Stepwise editing of a nanobody against a sigma-70 region 2 protein

The target is an RNA polymerase sigma-70 region 2 domain-containing protein, and the sequence used may be one domain of it. The site is mostly helical, with an aromatic patch beside a stretch of aliphatic, polar and acidic side chains.

Target sequence: MQPLSQRVIHQKQSADQQAGLSGDELFLIALKTHDPATFKVLYKRYSAALYGNIIRRVRDEEKAKLILEQTFCEAWQSFSQFDQTKFRIFTWINQFALQNIKKSTS

Starting nanobody (VHH) sequence: EVQLVESGGGLVQPGGSLTLSCAASGFEVFMRAIAWYRQAPGKKRELVAAIDFDDDTDYMDSVKGRFTISRDNAKNSVYLQMNSLRAEDTAVYYCARRRTLSGEYGSWGQGTLVTVSS

Folding the sequences together gives this model.
Amino acid sequence: MQPLSQRVIHQKQSADQQAGLSGDELFLIALKTHDPATFKVLYKRYSAALYGNIIRRVRDEEKAKLILEQTFCEAWQSFSQFDQTKFRIFTWINQFALQNIKKSTS
Amino acid sequence: EVQLVESGGGLVQPGGSLTLSCAASGFEVFMRAIAWYRQAPGKKRELVAAIDFDDDTDYMDSVKGRFTISRDNAKNSVYLQMNSLRAEDTAVYYCARRRTLSGEYGSWGQGTLVTVSS
Repeated sequence: MQPLSQRVIHQKQSADQQAGLSGDELFLIALKTHDPATFKVLYKRYSAALYGNIIRRVRDEEKAKLILEQTFCEAWQSFSQFDQTKFRIFTWINQFALQNIKKSTS
Repeated sequence: EVQLVESGGGLVQPGGSLTLSCAASGFEVFMRAIAWYRQAPGKKRELVAAIDFDDDTDYMDSVKGRFTISRDNAKNSVYLQMNSLRAEDTAVYYCARRRTLSGEYGSWGQGTLVTVSS
């Protein structure tokens, strides 16, 4: 009777995409002004992909989790300096991950 | 300097409750995984409860459902609510940041003693 339809999923994605155009600017402002709730959304959005990048290189789940934590802590501390004209958010955060991987394997 | 100071321990009867506090200075608790550990006499220190920087929580099996870890970013503090206390919960309780990327534990504080006794 009410199957979880492709239409409901597509409608949610479409609204997110339109809010994302206008909402991307608000999202960045909130991150740059140190809004904790918005940072939690950022973490949920990117943490799985960043973890994937980390675990492939360090191959140790405990070390990978510590690197992921340090990566997001550094991003949080540095977000006022994020320049969206030079980087997409994921690429910028991933630079911290790569640095922390390098520290852990030296 | 980075410090975590434990408080709230005391003597309590079985079935009682206590709230432990972990006050941080020199860093923000929001950005860190923080955990409670305990050490009973003659035993190794063991992880009791942990909270991630996104407030996801984890507990050792024997305290799950009885203990609750929480964070107050405004007070820069982490708490351990302990309910339905048992004699085996008697220990010195410590809070600490998780290991650094070098695998090194941070310095342990003095802890706070919890005694569960009739």

Residues are numbered sequentially along each chain, not by an antibody scheme. At the start, the binder's CDR1 loop covers target P36, F39, C73 and W76, CDR2 meets target Y43 and E69, and CDR3 reaches target L66, I67, Q70 and N100. All structures and binding outcomes here are computed predictions, not measurements. Each mutant is made from, and compared with, the parent sequence, meaning the best design so far.

Mutant 1. R32→N + D55→S + T100→I. Binder R32 hydrogen-bonds to target Q70 and rests on C73, while D55 and T100 only graze target K40 and L66, respectively. Predicted affinity falls sharply. No reliable binding pose emerges. Asparagine may be too short to replace the arginine's contacts, but the three edits cannot be separated.

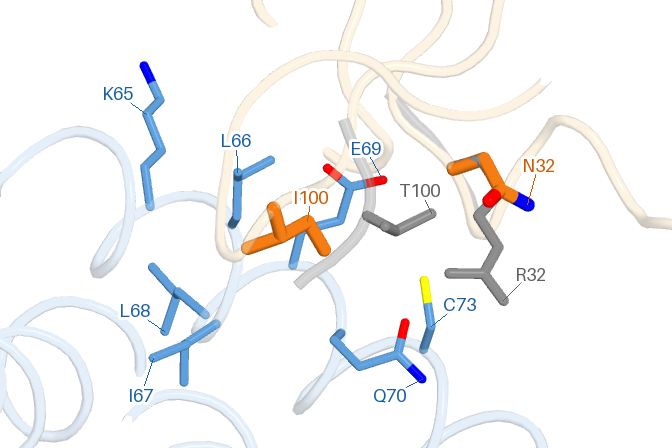
R32→N + T100→I near target L66, Q70 and C73, with old side chains gray, new ones orange and target residues blue. The close-ups each come from a single predicted structure, whose polar contacts are dashed; the discussion ignores those that don't recur across predictions.

Mutant 2. G103→K. This CDR3 glycine has no lasting contact with the target. Predicted affinity is essentially unchanged. The lysine finds no steady partner either, which probably explains the result, and the edit is not kept.

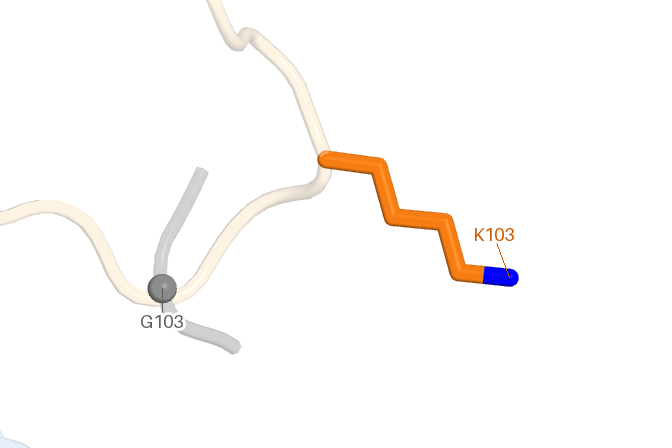
G103→K, with no target residue near enough to be drawn.

Mutant 3. F53→Y + D54→G + R98→L. Binder F53 lies against target Y43 and E69, D54 also leans on Y43, and R98 has no regular partner. The mutant underperforms in silico. It cannot be placed on the target with confidence, so contacts offer no explanation, although a glycine could loosen CDR2.

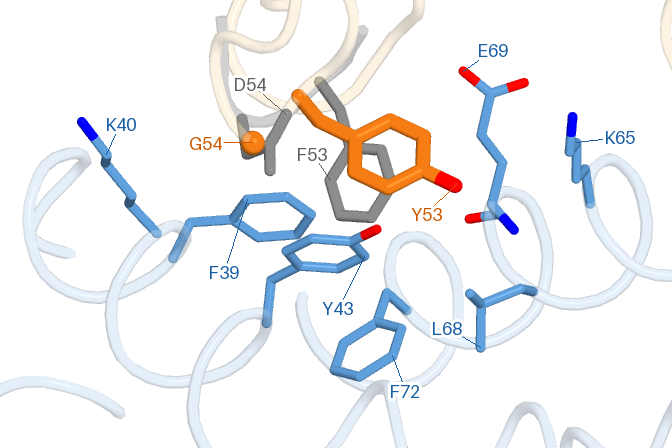
F53→Y + D54→G beside target F39, Y43 and E69.

Mutant 4. M31→I + R98→N + L101→V. Binder M31 sits on target F39, C73 and W76, R98 is unengaged, and L101 spans target L66, I67, Q70 and N100. The calculation disfavors this combination. I31 keeps the methionine's partners and N98 brushes L66, but V101 reaches only I67 and Q70. The shorter valine plausibly buries less surface, though the other edits may contribute.

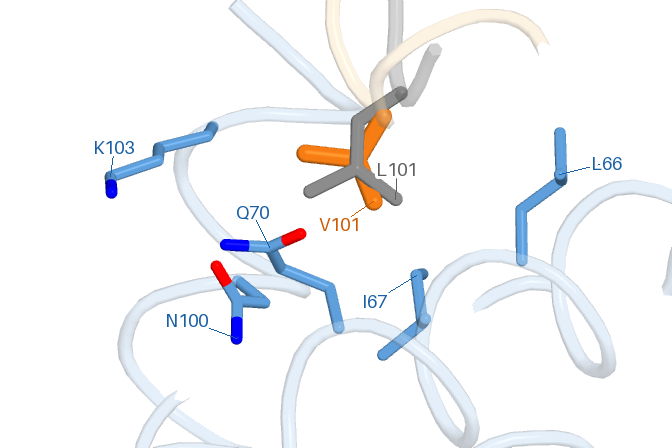
L101→V among target L66, I67, Q70 and N100.

Mutant 5. F53→Y + T100→P + G103→K. Binder F53 contacts target Y43 and E69, T100 skims target L66, and G103 has no steady partner. Predicted affinity rises greatly, and this mutant becomes the parent sequence. Y53 stays on Y43, P100 lightly touches target Q70, and binder K103 forms a salt bridge with target E62. Binder R98 now lies on L66 and pairs with E69, while L101 trades L66 for target K103. Since the lysine alone changes little, the gain seems to need at least one of the other edits. Proline may shape CDR3 so that both basic residues reach acidic partners.

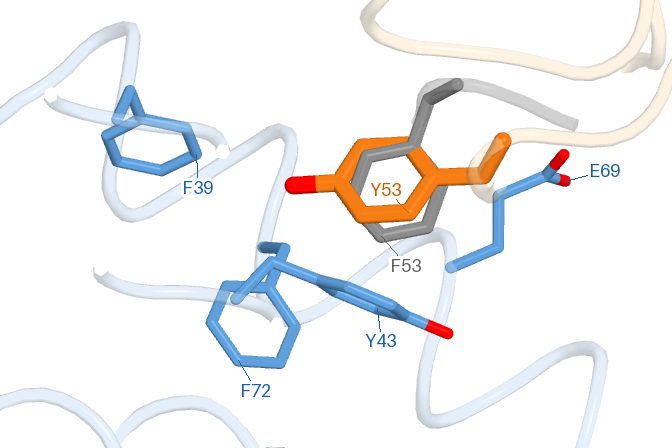
F53→Y beside target F39, Y43, E69 and F72.

Mutant 6. Y53→F + P100→S + K103→R. Binder Y53 rests on target Y43, P100 grazes target Q70, and binder K103 pairs with target E62. The calculation strongly disfavors the mutant. F53 still meets Y43 and S100 brushes target L66, but R103 has no stable partner. Binder R98 loses L66 and its salt bridge to target E69, and L101 leaves target I67. Keeping the positive charge is not enough, perhaps because the loop no longer presents it.

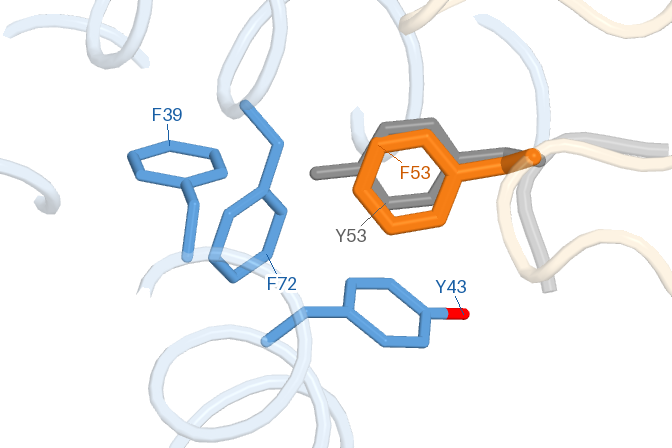
Y53→F beside target F39, Y43 and F72.

Mutant 7. P100→Y. The binder's proline makes only a glancing contact with target Q70. Predicted affinity drops steeply. No dependable pose is found. With so little direct contact to lose, the likely cause is lost backbone restraint, a lack of room for the ring, or both.

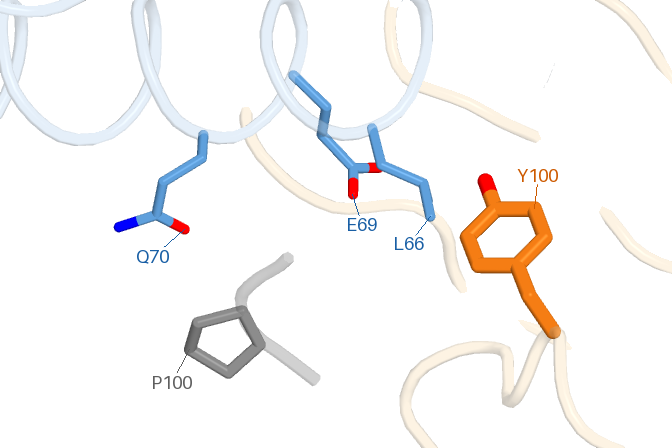
P100→Y, overlaid on the parent pose near target L66, E69 and Q70.

Mutant 8. F30→Y + R98→N + L101→H. Binder F30 covers target P36, F39 and W76, R98 engages target L66 and E69, and L101 lies across target I67, Q70, N100 and K103. In silico, the mutant underperforms by a wide margin. Y30 keeps its packing and adds a hydrogen bond to W76, but N98 and H101 disengage and the pose shifts. Binder R32 now pairs with E69, while the salt bridge to target E62 disappears. Release of CDR3 probably outweighs the new contacts.

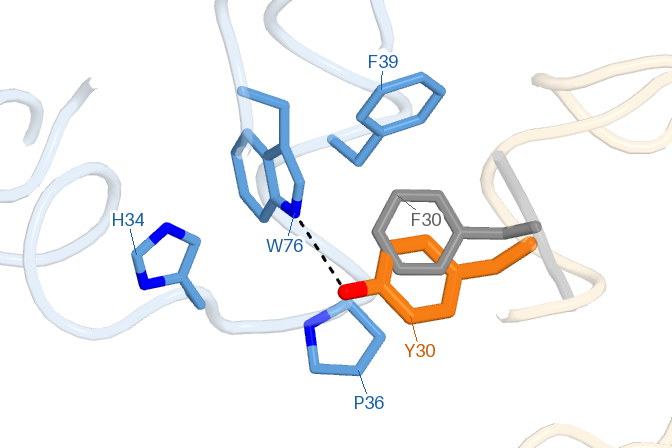
F30→Y among target H34, P36, F39 and W76.

Mutant 9. F30→R + M31→D + L101→I. Binder F30 and M31 together cover target P36, F39, C73 and W76, and L101 occupies the surface around target I67 and Q70. The result is a large fall in predicted affinity. The complex has no well-defined arrangement. Burying two charges against a nonpolar patch is likely costly, though the isoleucine's part is unknown.

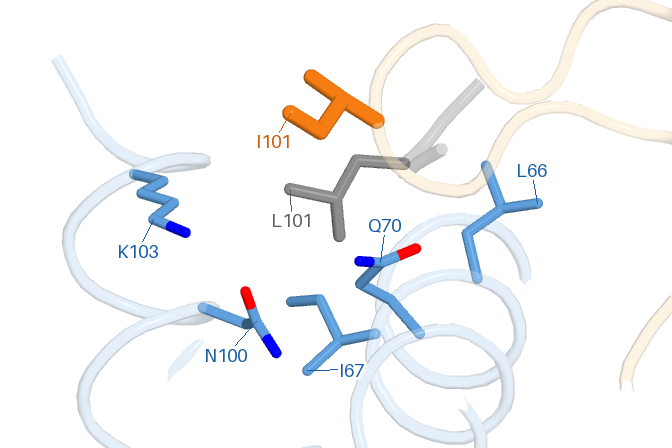
L101→I, overlaid on the parent pose near target I67, Q70, N100 and K103.

Mutant 10. S102→R. This CDR3 serine just reaches target L66. The edit is heavily disfavored by the calculation. R102 holds no steady contact, the pose moves, and although binder R99 picks up target K65, R98 loses L66 and its salt bridge to target E69. The long, charged side chain may be incompatible with the loop's earlier placement.

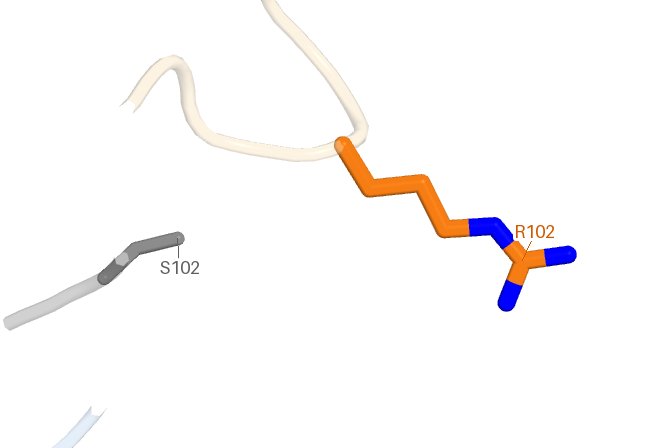
S102→R, with no target residue within drawing range.

Mutant 11. D52→S. The binder's aspartate lies close to target E69, which is also negatively charged. Predicted affinity rises, and the edit joins the parent sequence. S52 makes no steady contact itself. Elsewhere, binder D54 gains a hydrogen bond to target Y43 and R32 leaves target C73. The benefit most likely comes from relieving charge repulsion.

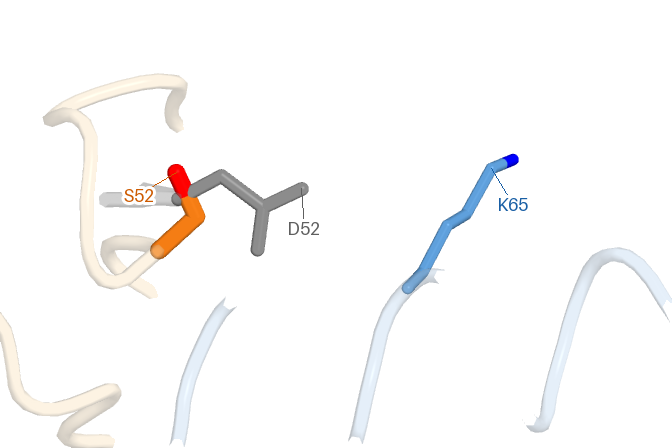
D52→S near target K65.

Mutant 12. M31→F + P100→M + S102→Y. Binder M31 now nestles among target F39, Y43 and F72, P100 rests on target Q70, and S102 skims target L66. This mutant falls far short of the parent sequence in silico. F31 adds target C73, and Y102 meets target Q70 and K103 and hydrogen-bonds to target N100. However, M100 is disengaged, binder R98 loses its salt bridge to target E69, and binder E28 and L101 lose some packing. The added contacts apparently cannot offset a disturbed CDR3.

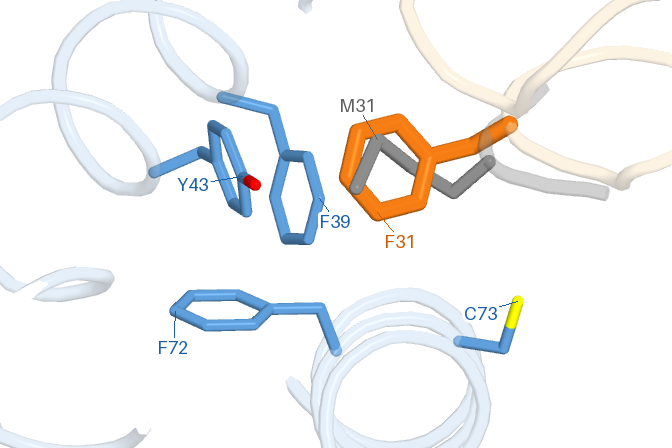
M31→F among target F39, Y43, F72 and C73.

Mutant 13. Y53→R + P100→N + S102→M. Binder Y53 hydrogen-bonds to target Y43 and lies against it and E69, while P100 meets target Q70 and S102 grazes target L66. Predicted affinity is much lower. No trustworthy pose remains to interpret, but the result agrees with earlier losses on replacing P100 or S102 alone.

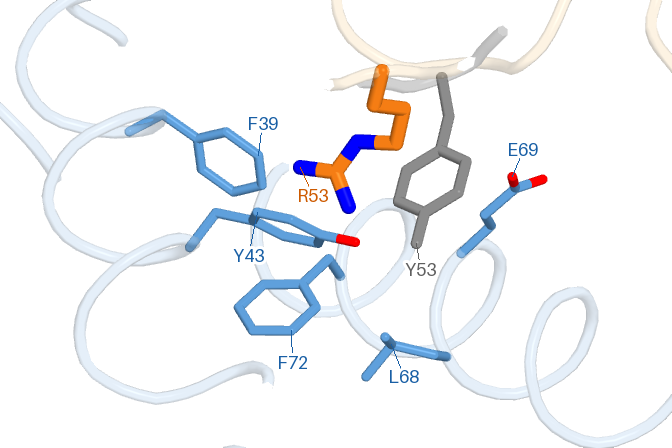
Y53→R near target Y43, L68, E69 and F72.

Mutant 14. Y53→F. The binder's tyrosine sets its ring against target Y43 and E69 and hydrogen-bonds to Y43. Predicted affinity falls. F53 retains both packing partners and adds target L68, but the hydrogen bond is gone. Because only the hydroxyl is removed, that bond is the likely advantage of tyrosine.

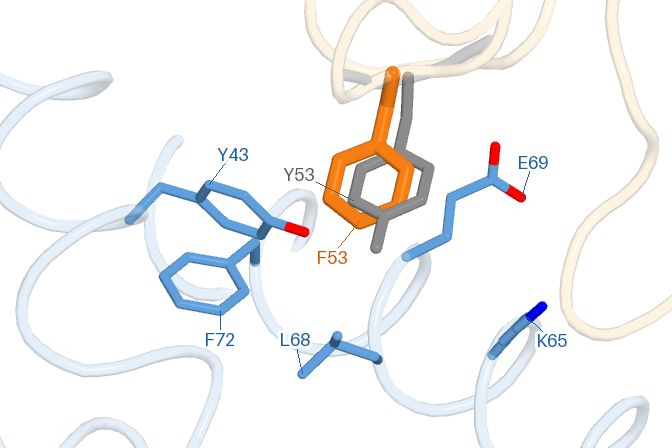
Y53→F beside target Y43, L68 and E69.

Mutant 15. F30→M + A33→P + Y53→F. Binder F30 covers target P36, F39, K40 and W76, A33 brushes target E69, and Y53 hydrogen-bonds to target Y43. The set is strongly disfavored by the calculation. P33 presses on E69 and F53 adds F39, but M30 keeps only P36 and W76, and both CDR2 hydrogen bonds to Y43 vanish. Binder M31 also moves from target Y43 and F72 to W76. Thinner packing at position 30 may compound the missing hydroxyl.

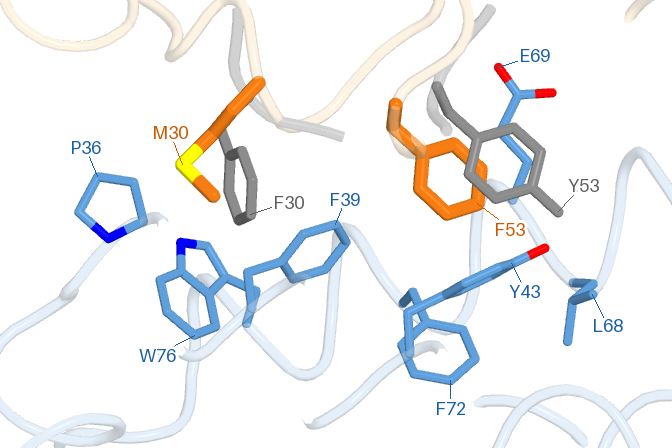
F30→M + Y53→F against target P36, F39, Y43 and W76.

Mutant 16. E28→N + Y53→F + D54→F. Binder E28 lies against and hydrogen-bonds to target W76, as Y53 and D54 do with target Y43. The mutant underperforms severely in silico. N28 scarcely reaches W76, and both phenylalanines touch Y43 without hydrogen bonds, F53 also spreading to target F39 and F72. Extra nonpolar contact seems a poor substitute for these polar interactions.

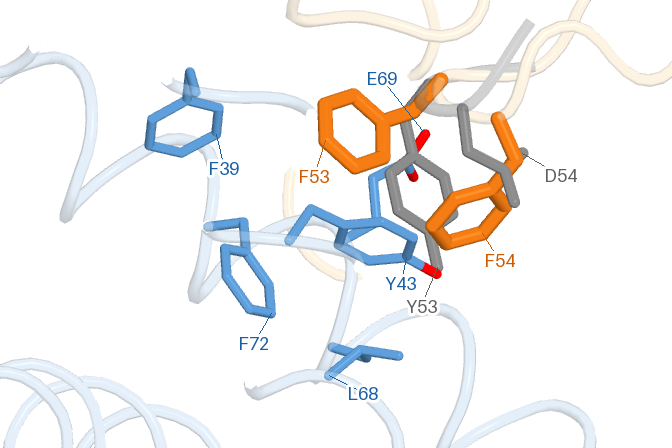
Y53→F + D54→F near target F39, Y43, E69 and F72.

Mutant 17. D54→Q. The binder's aspartate leans on target Y43 and hydrogen-bonds to it. The calculation shows no clear preference, so the parent sequence stays. Q54 preserves both interactions, and binder R32 regains target C73. Hydrogen bonding appears to matter more than charge at this position.

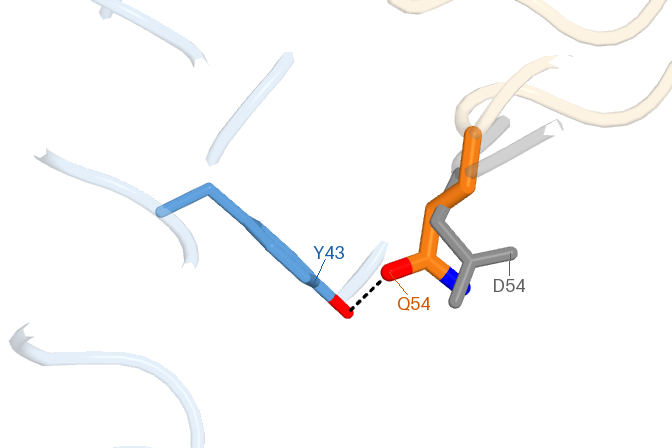
D54→Q beside target Y43.

Mutant 18. S102→W. The binder's serine has only marginal contact with target L66. Predicted affinity falls a long way. No convincing pose is obtained. Arginine alone, and tyrosine or methionine in combinations, also fare poorly here, suggesting that the loop needs a small residue at this point.

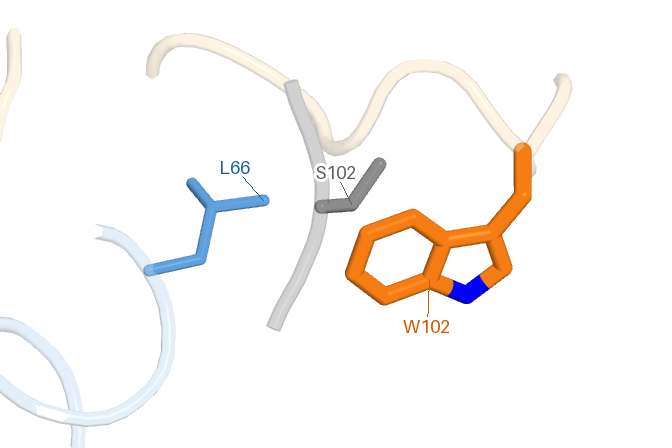
S102→W, overlaid on the parent pose near target L66.

The best design overall is mutant 11, which carries D52→S + F53→Y + T100→P + G103→K. It far outperforms the starting nanobody in silico, and its interface is predicted with confidence.

Final sequence: EVQLVESGGGLVQPGGSLTLSCAASGFEVFMRAIAWYRQAPGKKRELVAAISYDDDTDYMDSVKGRFTISRDNAKNSVYLQMNSLRAEDTAVYYCARRRPLSKEYGSWGQGTLVTVSS

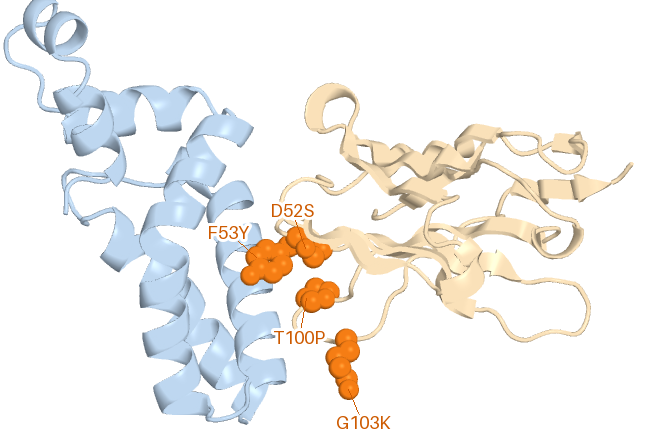
The final complex, with the target pale blue, the binder pale orange and side chains that differ from the start as orange spheres.

The predictions favor a binder that covers the target's aromatic patch with nonpolar side chains and adds polar contacts around it. In CDR1, F30 lies on target P36, F39, K40 and W76, M31 on target F39, Y43 and F72, and E28 hydrogen-bonds to W76. In CDR2, tyrosine at 53 and aspartate or glutamine at 54 hydrogen-bond to target Y43, D55 pairs with target K40, and a neutral serine at 52 avoids repelling target E69. In CDR3, the favored arrangement has R98 paired with E69, proline at 100, a small residue at 102, and L101 across target I67, Q70, N100 and K103. Binder lysine 103 is retained, but its salt bridge is not among the final contacts, and the preferences at binder 28, 30, 31, 55, 98 and 101 rest on contacts and combined edits only. The calculations argue against charges on the aromatic patch, an acid at binder 52, trading the hydrogen bonds to target Y43 for nonpolar contact, replacing binder P100, and adding bulk at binder 102.